# Reading a minibinder interface, mutation by mutation

The target is a carboxymuconolactone decarboxylase-like domain-containing protein from Sordariomycetes.

Target sequence: MARLPYPEPQAKGLNVLKQFAHTPATAKHWGSIGAAQFKDLELSNKNRELSILLSTSKFRSSYEFSHHVPVSTKEGVTDAQREVLAQAGKQKGFLAGKDGSGQLKDLFTQKERTLLVFLEAVIEGPEVDDKVFAGAKAELSDREIVELITLQGFYYTCSRMTTVLNIGLDSFAKPAKL

Starting binder, 64 residues: MTVEEIKKALESSGIKDEEEFFDVFFKVKKQIIKEFDGDYDKLADRLIDMFDAFNEYYEKHFLN

Predicted complex (target, then binder):
């Protein structure tokens, strides 16, 4: 049961989105940022979904991770990839360690591994080591680097909304165990 | 797509299982995104309408 009542009469959309109505000065801007991220990133749709799955796993939001299972599947994220990302939230440096020992190269492309290791470092921050950042610069555009930073920040907010307020899954979401 | 068009797409879809539900879901989402006219507030509103309609449909047809 959610810790805050859903604002009335505004009871539209996803449960996490309904809770943003408690902050009316910014609620519509949060929605517009979310929409823009689905429509107009330079990050590919697959890379966006890989990033969201890693972020929400690290932030321990089963709500957000679960809601992204169908869309990530549609965008080409495999069950094996999603399982690795679900595990990544359980341990600091998980992806950096697996990449460093060569354990990810049959599962993710070089660009995907670089993206995920960089994003893990951003999330775990506050700083990113020079070597990790240089790796990101070699594979990602400046725009993609900034999009990763802003995307995880957006999903940190959504994830904390769900975990702090105990927001339940929407009816069509399939539960994913984190 | 308007709310009414979304509901008509659902009513006429012949959805039999969850796989078909998500097939229609992503088809409607793609159409809403394709209709983008530069107004992200409007896009957000249309996506919210979509989530609401599909959530209601799922509850009616898969949970009851």
């Amino acid at each position: 049961m959610a810790r805050l009542p859903y604002p009335e009469p505004q009871a539209k959309g996803l449960n996490v989105l309904k809770q943003f109505a408690h902050t009316p000065a910014t609620a519509k801007h949060w929605g517009s940022i979310g929409a823009a991220q689905f429509k107009d990133l330079e990050l590919s749709n697959k890379n966006r979904e890989l990033s969201i799955l890693l972020s929400t796993s690290k932030f321990r939001s089963s709500y957000e991770f679960s809601h992204h299972v169908p869309v990530s599947t549609k965008e080409g994220v495999t069950d094996a990839q999603r399982e690795v990302l679900a595990q990544a939230g359980k341990q600091k440096g998980f992806l950096a360690g697996k990449d460093g020992s060569g354990q990810l190269k049959d599962l993710f492309t070089q660009k995907e591994r670089t993206l995920l290791v960089f994003l893990e470092a951003v999330i775990e921050g506050p700083e990113v080591d020079d070597k990790v950042f240089a790796g990101a610069k070699a594979e990602l555009s400046d725009r993609e680097i900034v999009e990763l930073i802003t995307l995880q920040g957006f999903y940190y907010t959504c994830s904390r909304m769900t975990t702090v307020l105990n927001i339940g899954l929407d009816s069509f979401a399939k539960p994913a165990k984190l | 797509m308007t709310v009414e068009e979304i509901k008509k797409a659902l009513e006429s879809s012949g959805i039999k299982d969850e796989e078909e539900f998500f097939d229609v879901f992503f088809k409607v989402k793609k159409q809403i995104i394709k209709e983008f006219d530069g107004d992200y507030d409007k896009l957000a509103d249309r996506l919210i309408d979509m989530f609401d309609a599909f959530n209601e449909y799922y509850e009616k047809h898969f949970l009851n």

The site on the target combines a helical surface, including Ala35, Lys39 and Pro70, with loops around Lys12 and Phe172. The binder meets it mainly through its second and third helices.

All structures and outcomes here are computed, with effects inferred by comparing modelled interfaces, and none is measured. Each candidate is made from and compared with the reference, the best design so far.

## 1. E18I

The E18I variant's affinity is estimated to be lower than the reference's. Glu18, in the binder's second helix, forms a salt bridge with target Lys174, whereas isoleucine finds no steady partner. Binder Asn55 also loses a hydrogen bond to target Ser171. A branched hydrophobic side chain seems ill suited to this polar spot.

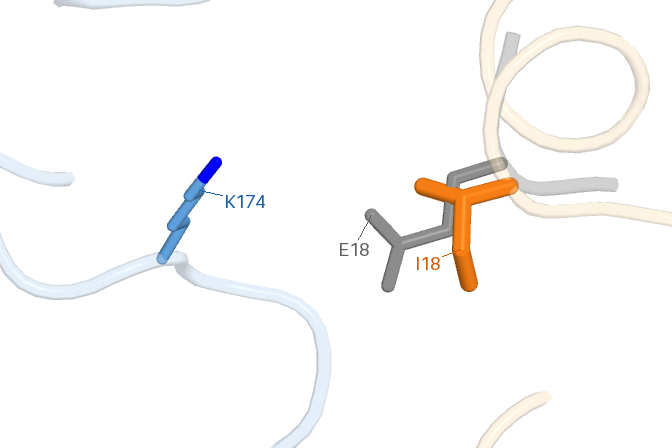
E18I beside target Lys174, with the old side chain gray, the new one orange and target residues blue. Each close-up shows one of several predicted models, with close polar atoms joined by dashes; the text counts only contacts that most of the models share.

## 2. F25L and Y40D

With F25L and Y40D, predicted binding drops sharply. Binder Phe25 only grazes target Phe172, and leucine makes no lasting contact. Tyr40, in the binder's third helix, packs against target Ala36 and Asp40 and hydrogen-bonds to the latter. Its replacement gains a salt bridge to target Lys39 but puts negative charge beside the target's Asp40. Repulsion and lost packing are plausible costs, though either mutation could contribute.

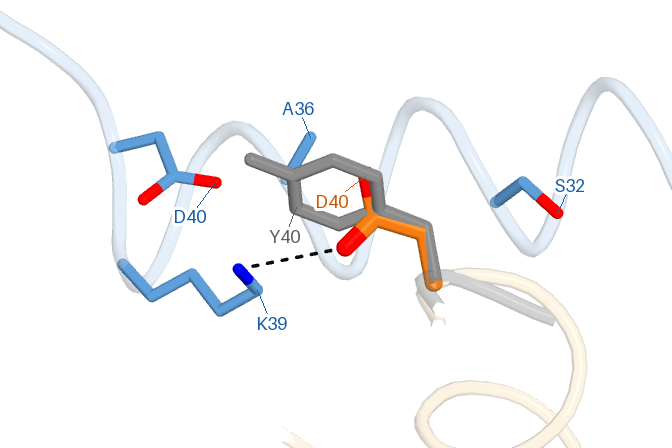
Y40D with target Ser32, Ala36, Lys39 and Asp40.

## 3. I33R and I48T

The I33R, I48T variant is expected to lose affinity. Binder Ile33 rests against target Lys39. Arginine trades that packing for a hydrogen bond to the backbone of target Phe38 and brings positive charge near target Arg48, which may be unfavorable. Binder Thr48 packs against target Lys12 as isoleucine did, but the two mutations' effects cannot be separated.

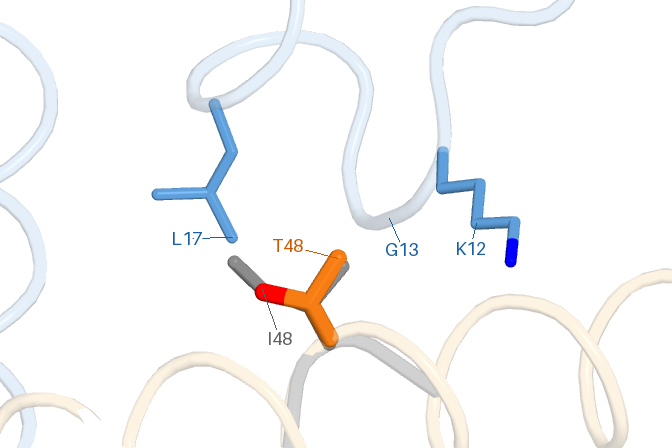
I48T with target Lys12, Gly13 and Leu17.

## 4. F22V

Estimated affinity for the F22V variant falls below the reference's. Phe22, in the binder's second helix, lies against both Pro70 and Phe172 of the target, while valine holds on to neither. Proline and phenylalanine rings are good partners for an aromatic side chain, and valine is probably too short to reach them.

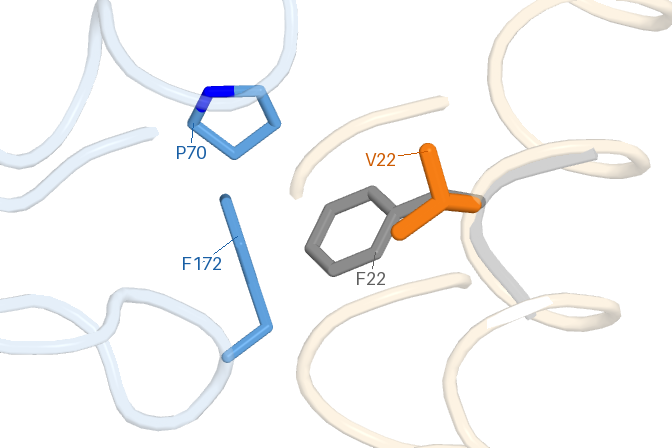
F22V with target Pro70 and Phe172.

## 5. F21Y and L43N

For F21Y with L43N, predicted binding goes far down. In the reference, binder Phe21 touches target Phe172, and binder Leu43 sits against target Ala35 and Lys39. Both mutations add polarity at these packing positions. The variant cannot be placed reliably on the target, however, so its contacts offer no explanation.

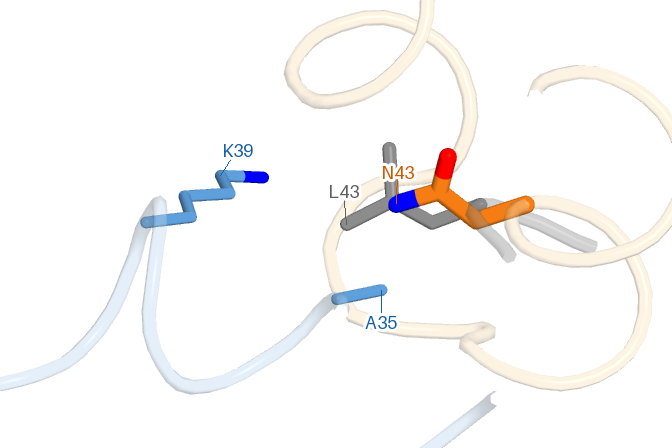
L43N with target Ala35 and Lys39.

## 6. K29R and I48A

The K29R, I48A variant is predicted to gain affinity. Binder Arg29 remains near the like charge of target Arg48, and binder Ala48 still packs against target Lys12. Nearby, binder Asp45 gains a salt bridge to that lysine and binder Asp49 now packs against it, although some hydrophobic contacts disappear elsewhere. The smaller alanine may let the acidic residues approach Lys12, but neither mutation is tested alone. Both enter the reference.

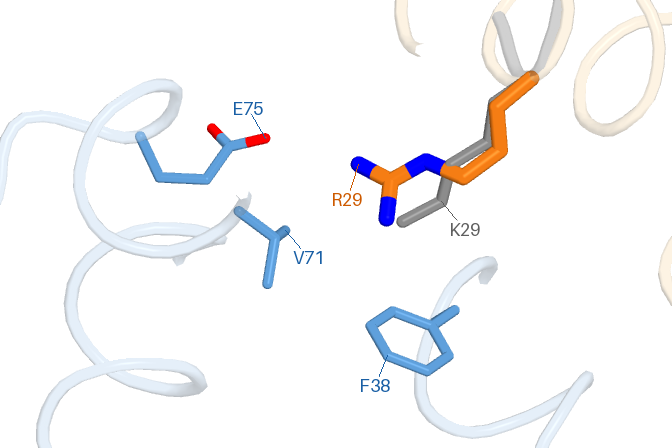
K29R with target Phe38, Val71 and Glu75.

## 7. F21L and Y58Q

The F21L, Y58Q variant's affinity is estimated to be far below the reference's. Binder Leu21 keeps the contact with target Phe172. At position 58 of the binder's third helix, tyrosine covers target Ser171 and Phe172, while glutamine packs only against Phe172 and hydrogen-bonds to its backbone. The binder's Glu18 salt bridge and an Asn55 hydrogen bond also vanish. Losing the broad tyrosine ring may loosen the hold on this loop.

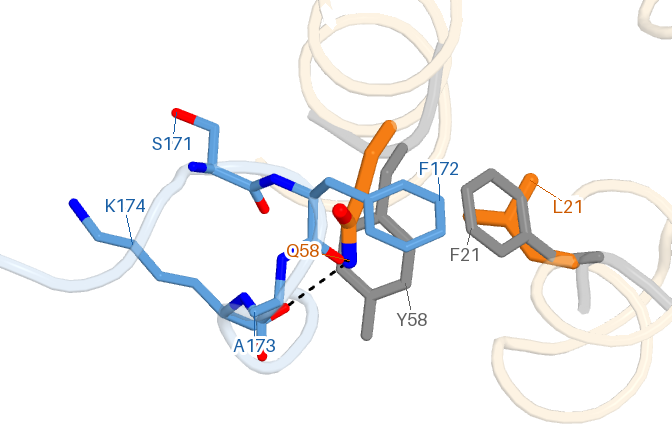
Y58Q and F21L with target Ser171, Phe172, Ala173 and Lys174.

## 8. I33F

With I33F, predicted binding goes up. Isoleucine in the binder's second helix reaches only target Lys39, but phenylalanine also reaches target Phe38. Binder Phe36 and Leu47 regain their packing against target Lys39 and Ala35, respectively. The larger ring appears to fill this patch better, meeting both an aromatic neighbor and the hydrocarbon stem of a lysine. Phe33 joins the reference.

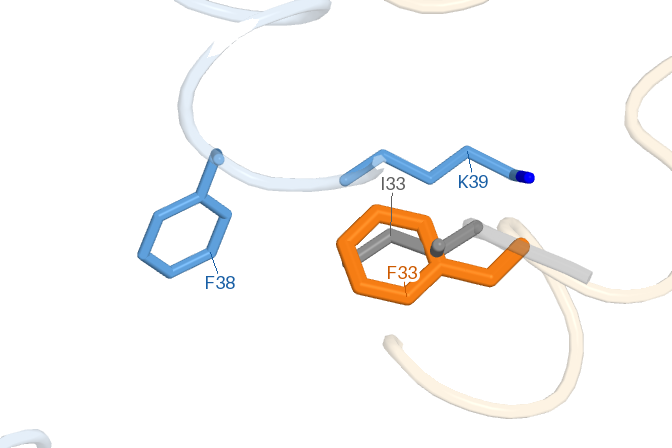
I33F with target Phe38 and Lys39.

## 9. E18R

The E18R variant is expected to keep about the reference's affinity, and the reference stays unchanged. Reversing the charge removes the salt bridge to target Lys174, yet binder Arg18 packs along that lysine and hydrogen-bonds to the backbone of target Phe172. Together with E18I, this suggests that a long polar side chain of either charge can serve here.

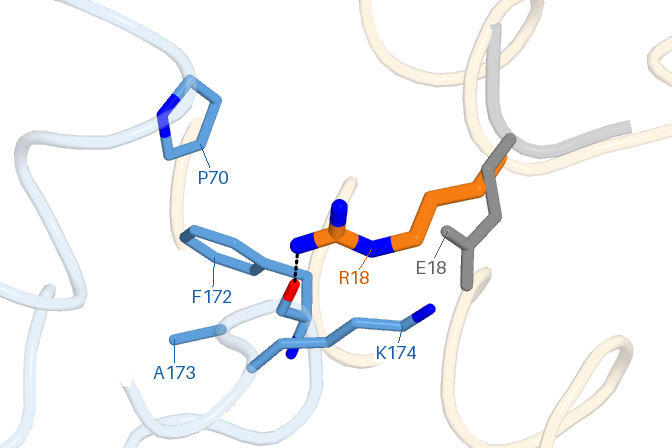
E18R with target Pro70, Phe172, Ala173 and Lys174.

## 10. R29E

The R29E variant's estimated affinity is close to the reference's. Binder Arg29 by now has a salt bridge with target Glu75 while still lying near target Arg48. Glutamate makes no persistent contact. Losing an attraction and a repulsion together may roughly cancel out. The reference retains Arg29.

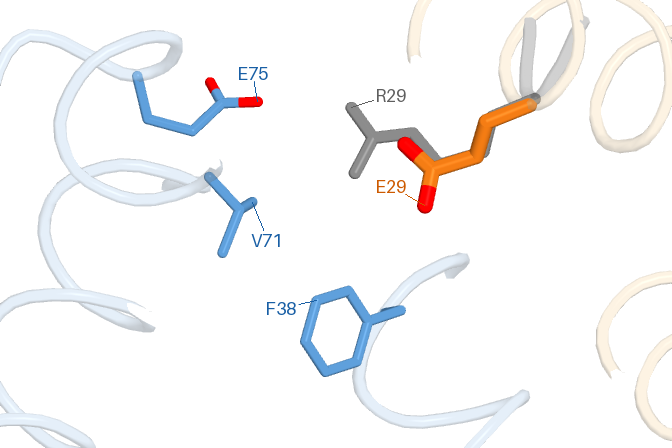
R29E with target Phe38, Val71 and Glu75.

## 11. A48G and D49P

For A48G with D49P, predicted binding falls steeply. Binder Ala48 and Asp49 both pack against target Lys12, and the aspartate forms a salt bridge with it. Their replacements only brush this loop. Glycine's flexibility and proline's missing backbone hydrogen may also destabilize the binder's third helix, compounding the lost contacts.

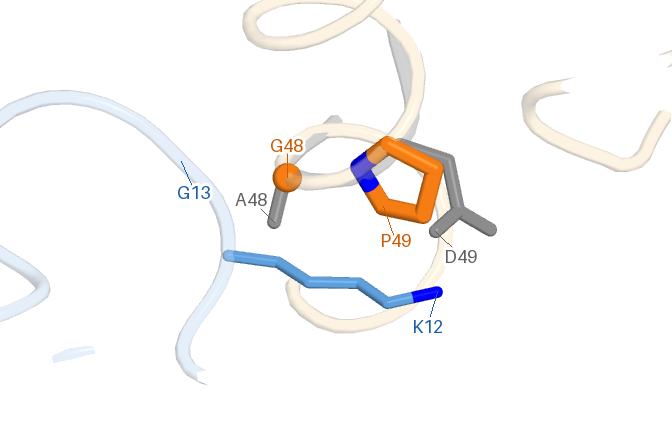
A48G and D49P with target Lys12 and Gly13.

## 12. L43V

The L43V variant is predicted to lose affinity. Leu43, in the binder's third helix, spans target Ala35 and Lys39, whereas valine reaches only Ala35. Binder Phe36 also loses its contact with Lys39, and binder Arg29 its salt bridge. Since valine is still hydrophobic, the result suggests that length matters here too.

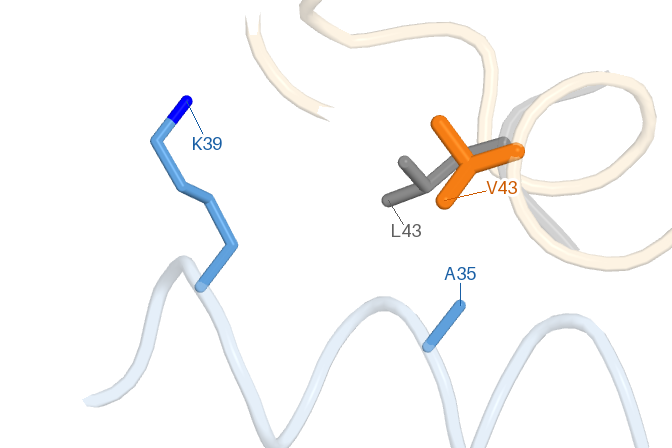
L43V with target Ala35 and Lys39.

## 13. F21L and F22Y

The F21L, F22Y variant's affinity is estimated to exceed the reference's. Binder Leu21 still touches target Phe172. Binder Tyr22 preserves the ring packing against target Pro70 and Phe172, adds target Lys174, and hydrogen-bonds to the backbone of target Ala173. Binder Phe51 gains contacts too, while the Glu18 salt bridge disappears.

Tyrosine's hydroxyl plausibly adds a polar anchor, though the gain belongs to the pair, and both mutations enter the reference. Leucine's presence here also makes Y58Q the likelier cause of candidate 7's decline.

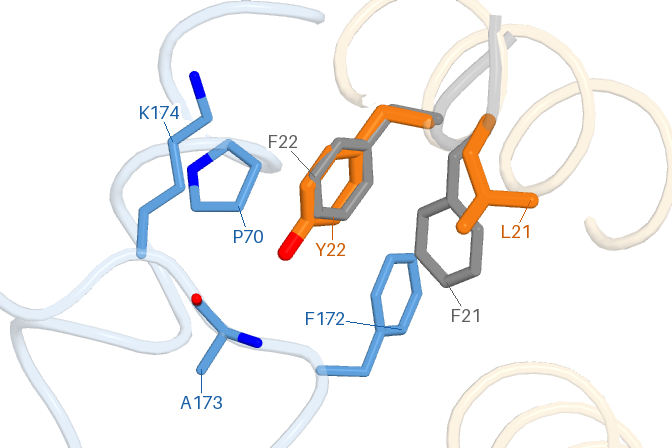
F22Y and F21L with target Pro70, Phe172, Ala173 and Lys174.

## 14. E18D and Y40D

With E18D and Y40D, predicted binding goes down markedly. Binder Asp18 forms a salt bridge with target Lys174, which glutamate now only skims, but binder Tyr22 loses its hydrogen bond. The aspartate replacing binder Tyr40 packs against target Ser32 and Ala36, yet exchanges a hydrogen bond to target Asp40 for like-charge proximity. Candidate 2 shares this mutation and a large predicted loss, which implicates Y40D without isolating it.

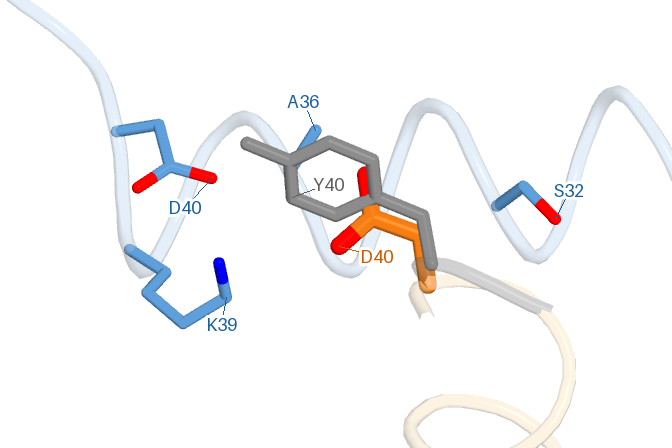
Y40D with target Ser32, Ala36, Lys39 and Asp40.

## 15. A48D and D49Q

The A48D, D49Q variant is expected to lose affinity. Binder Asp48 packs against target Lys12 and Gly13 but forms no salt bridge. Binder Gln49 gives up aspartate's bridge to Lys12 and hardly reaches it, and binder Asp45 loses its bridge as well. Shifting the negative charge by one residue apparently fails to preserve the pairing geometry.

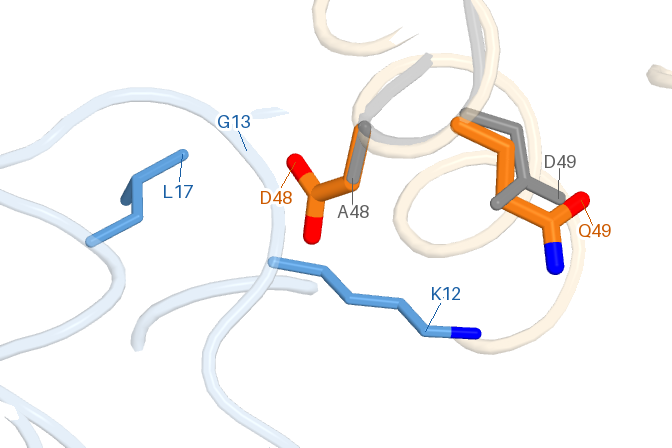
A48D and D49Q with target Lys12, Gly13 and Leu17.

## 16. D41E and F51Q

Estimated affinity for the D41E, F51Q variant is similar to the reference's, so neither mutation is kept. Binder Glu41 preserves the salt bridge to target Lys28. Binder Phe51 contacts target Gly13, Leu14, His67, Asp170 and Phe172, while glutamine retains only Leu14. The contacts do not explain why shedding so much packing has so little effect.

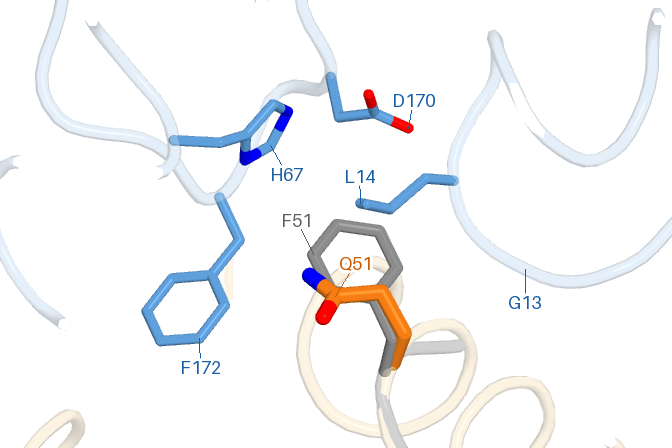
F51Q with target Gly13, Leu14, His67, Asp170 and Phe172.

## 17. D41E

With D41E alone, predicted binding stays put, and the reference keeps aspartate. Binder Glu41 still packs against target Lys28 and has a backbone hydrogen bond with target Ser32, but here lacks the salt bridge. That bridge therefore seems dispensable. The result also argues against D41E having masked a large penalty from F51Q.

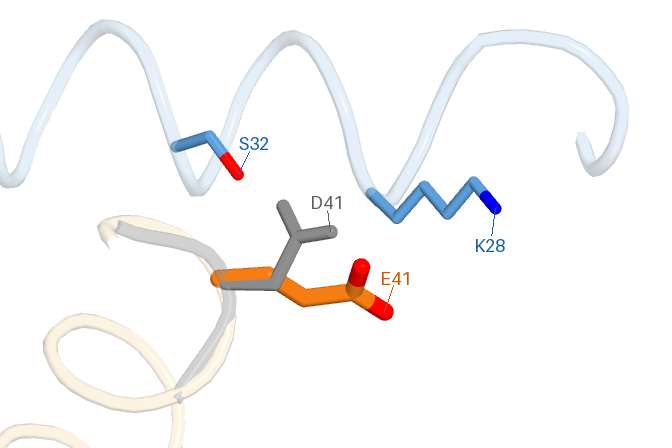
D41E with target Lys28 and Ser32.

## 18. L43S

The L43S variant is predicted to lose a great deal of affinity. Binder Ser43 keeps none of leucine's packing against target Ala35 and Lys39. Binder Tyr40 picks up contacts with target Gly31 and Ala35, evidently without compensating. Leucine, valine and serine form a consistent series, in which less hydrophobic reach accompanies weaker predicted binding.

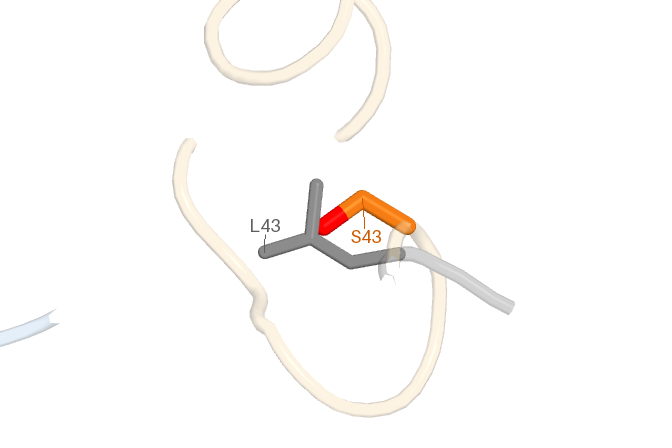
L43S, with the old binder laid onto the new pose and no target residue close enough to be drawn.

## What the predictions favor

The best design is candidate 13, which carries F21L, F22Y, K29R, I33F and I48A and is predicted to bind far better than the starting binder, with a confidently modelled interface.

Final sequence: MTVEEIKKALESSGIKDEEELYDVFFKVRKQIFKEFDGDYDKLADRLADMFDAFNEYYEKHFLN

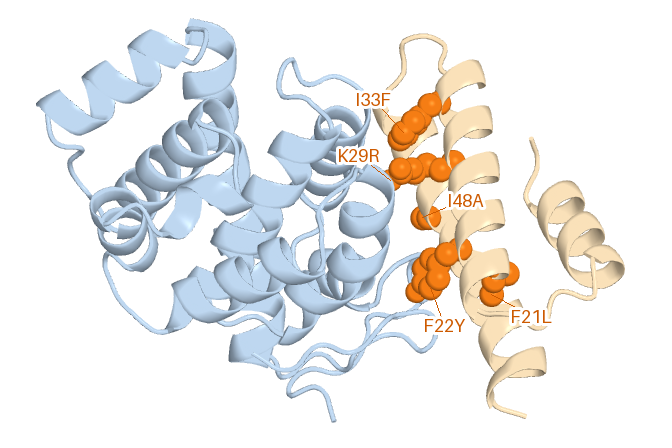
The final complex, with the target pale blue, the binder pale orange and side chains that differ from the start as orange spheres.

The clearest preferences concern packing. Against target Ala35, Phe38 and Lys39, the predictions favor phenylalanine at binder position 33 and leucine at 43. Against target Pro70 and Phe172, they favor an aromatic ring at binder position 22, with tyrosine accompanied by Leu21 faring best.

Paired mutations give less certain support for keeping binder Tyr40 beside target Asp40, binder Tyr58 over target Ser171 and Phe172, and binder Ala48 and Asp49 beside target Lys12. Binder positions 29, 41 and 51 tolerate the alternatives tried, and position 18 accepts a long polar residue of either charge.

The predictions argue against shortening binder residues 22 or 43 and against isoleucine at 18. More tentatively, they disfavor an acid facing target Asp40, arginine at binder position 33, and glycine with proline within the binder's third helix.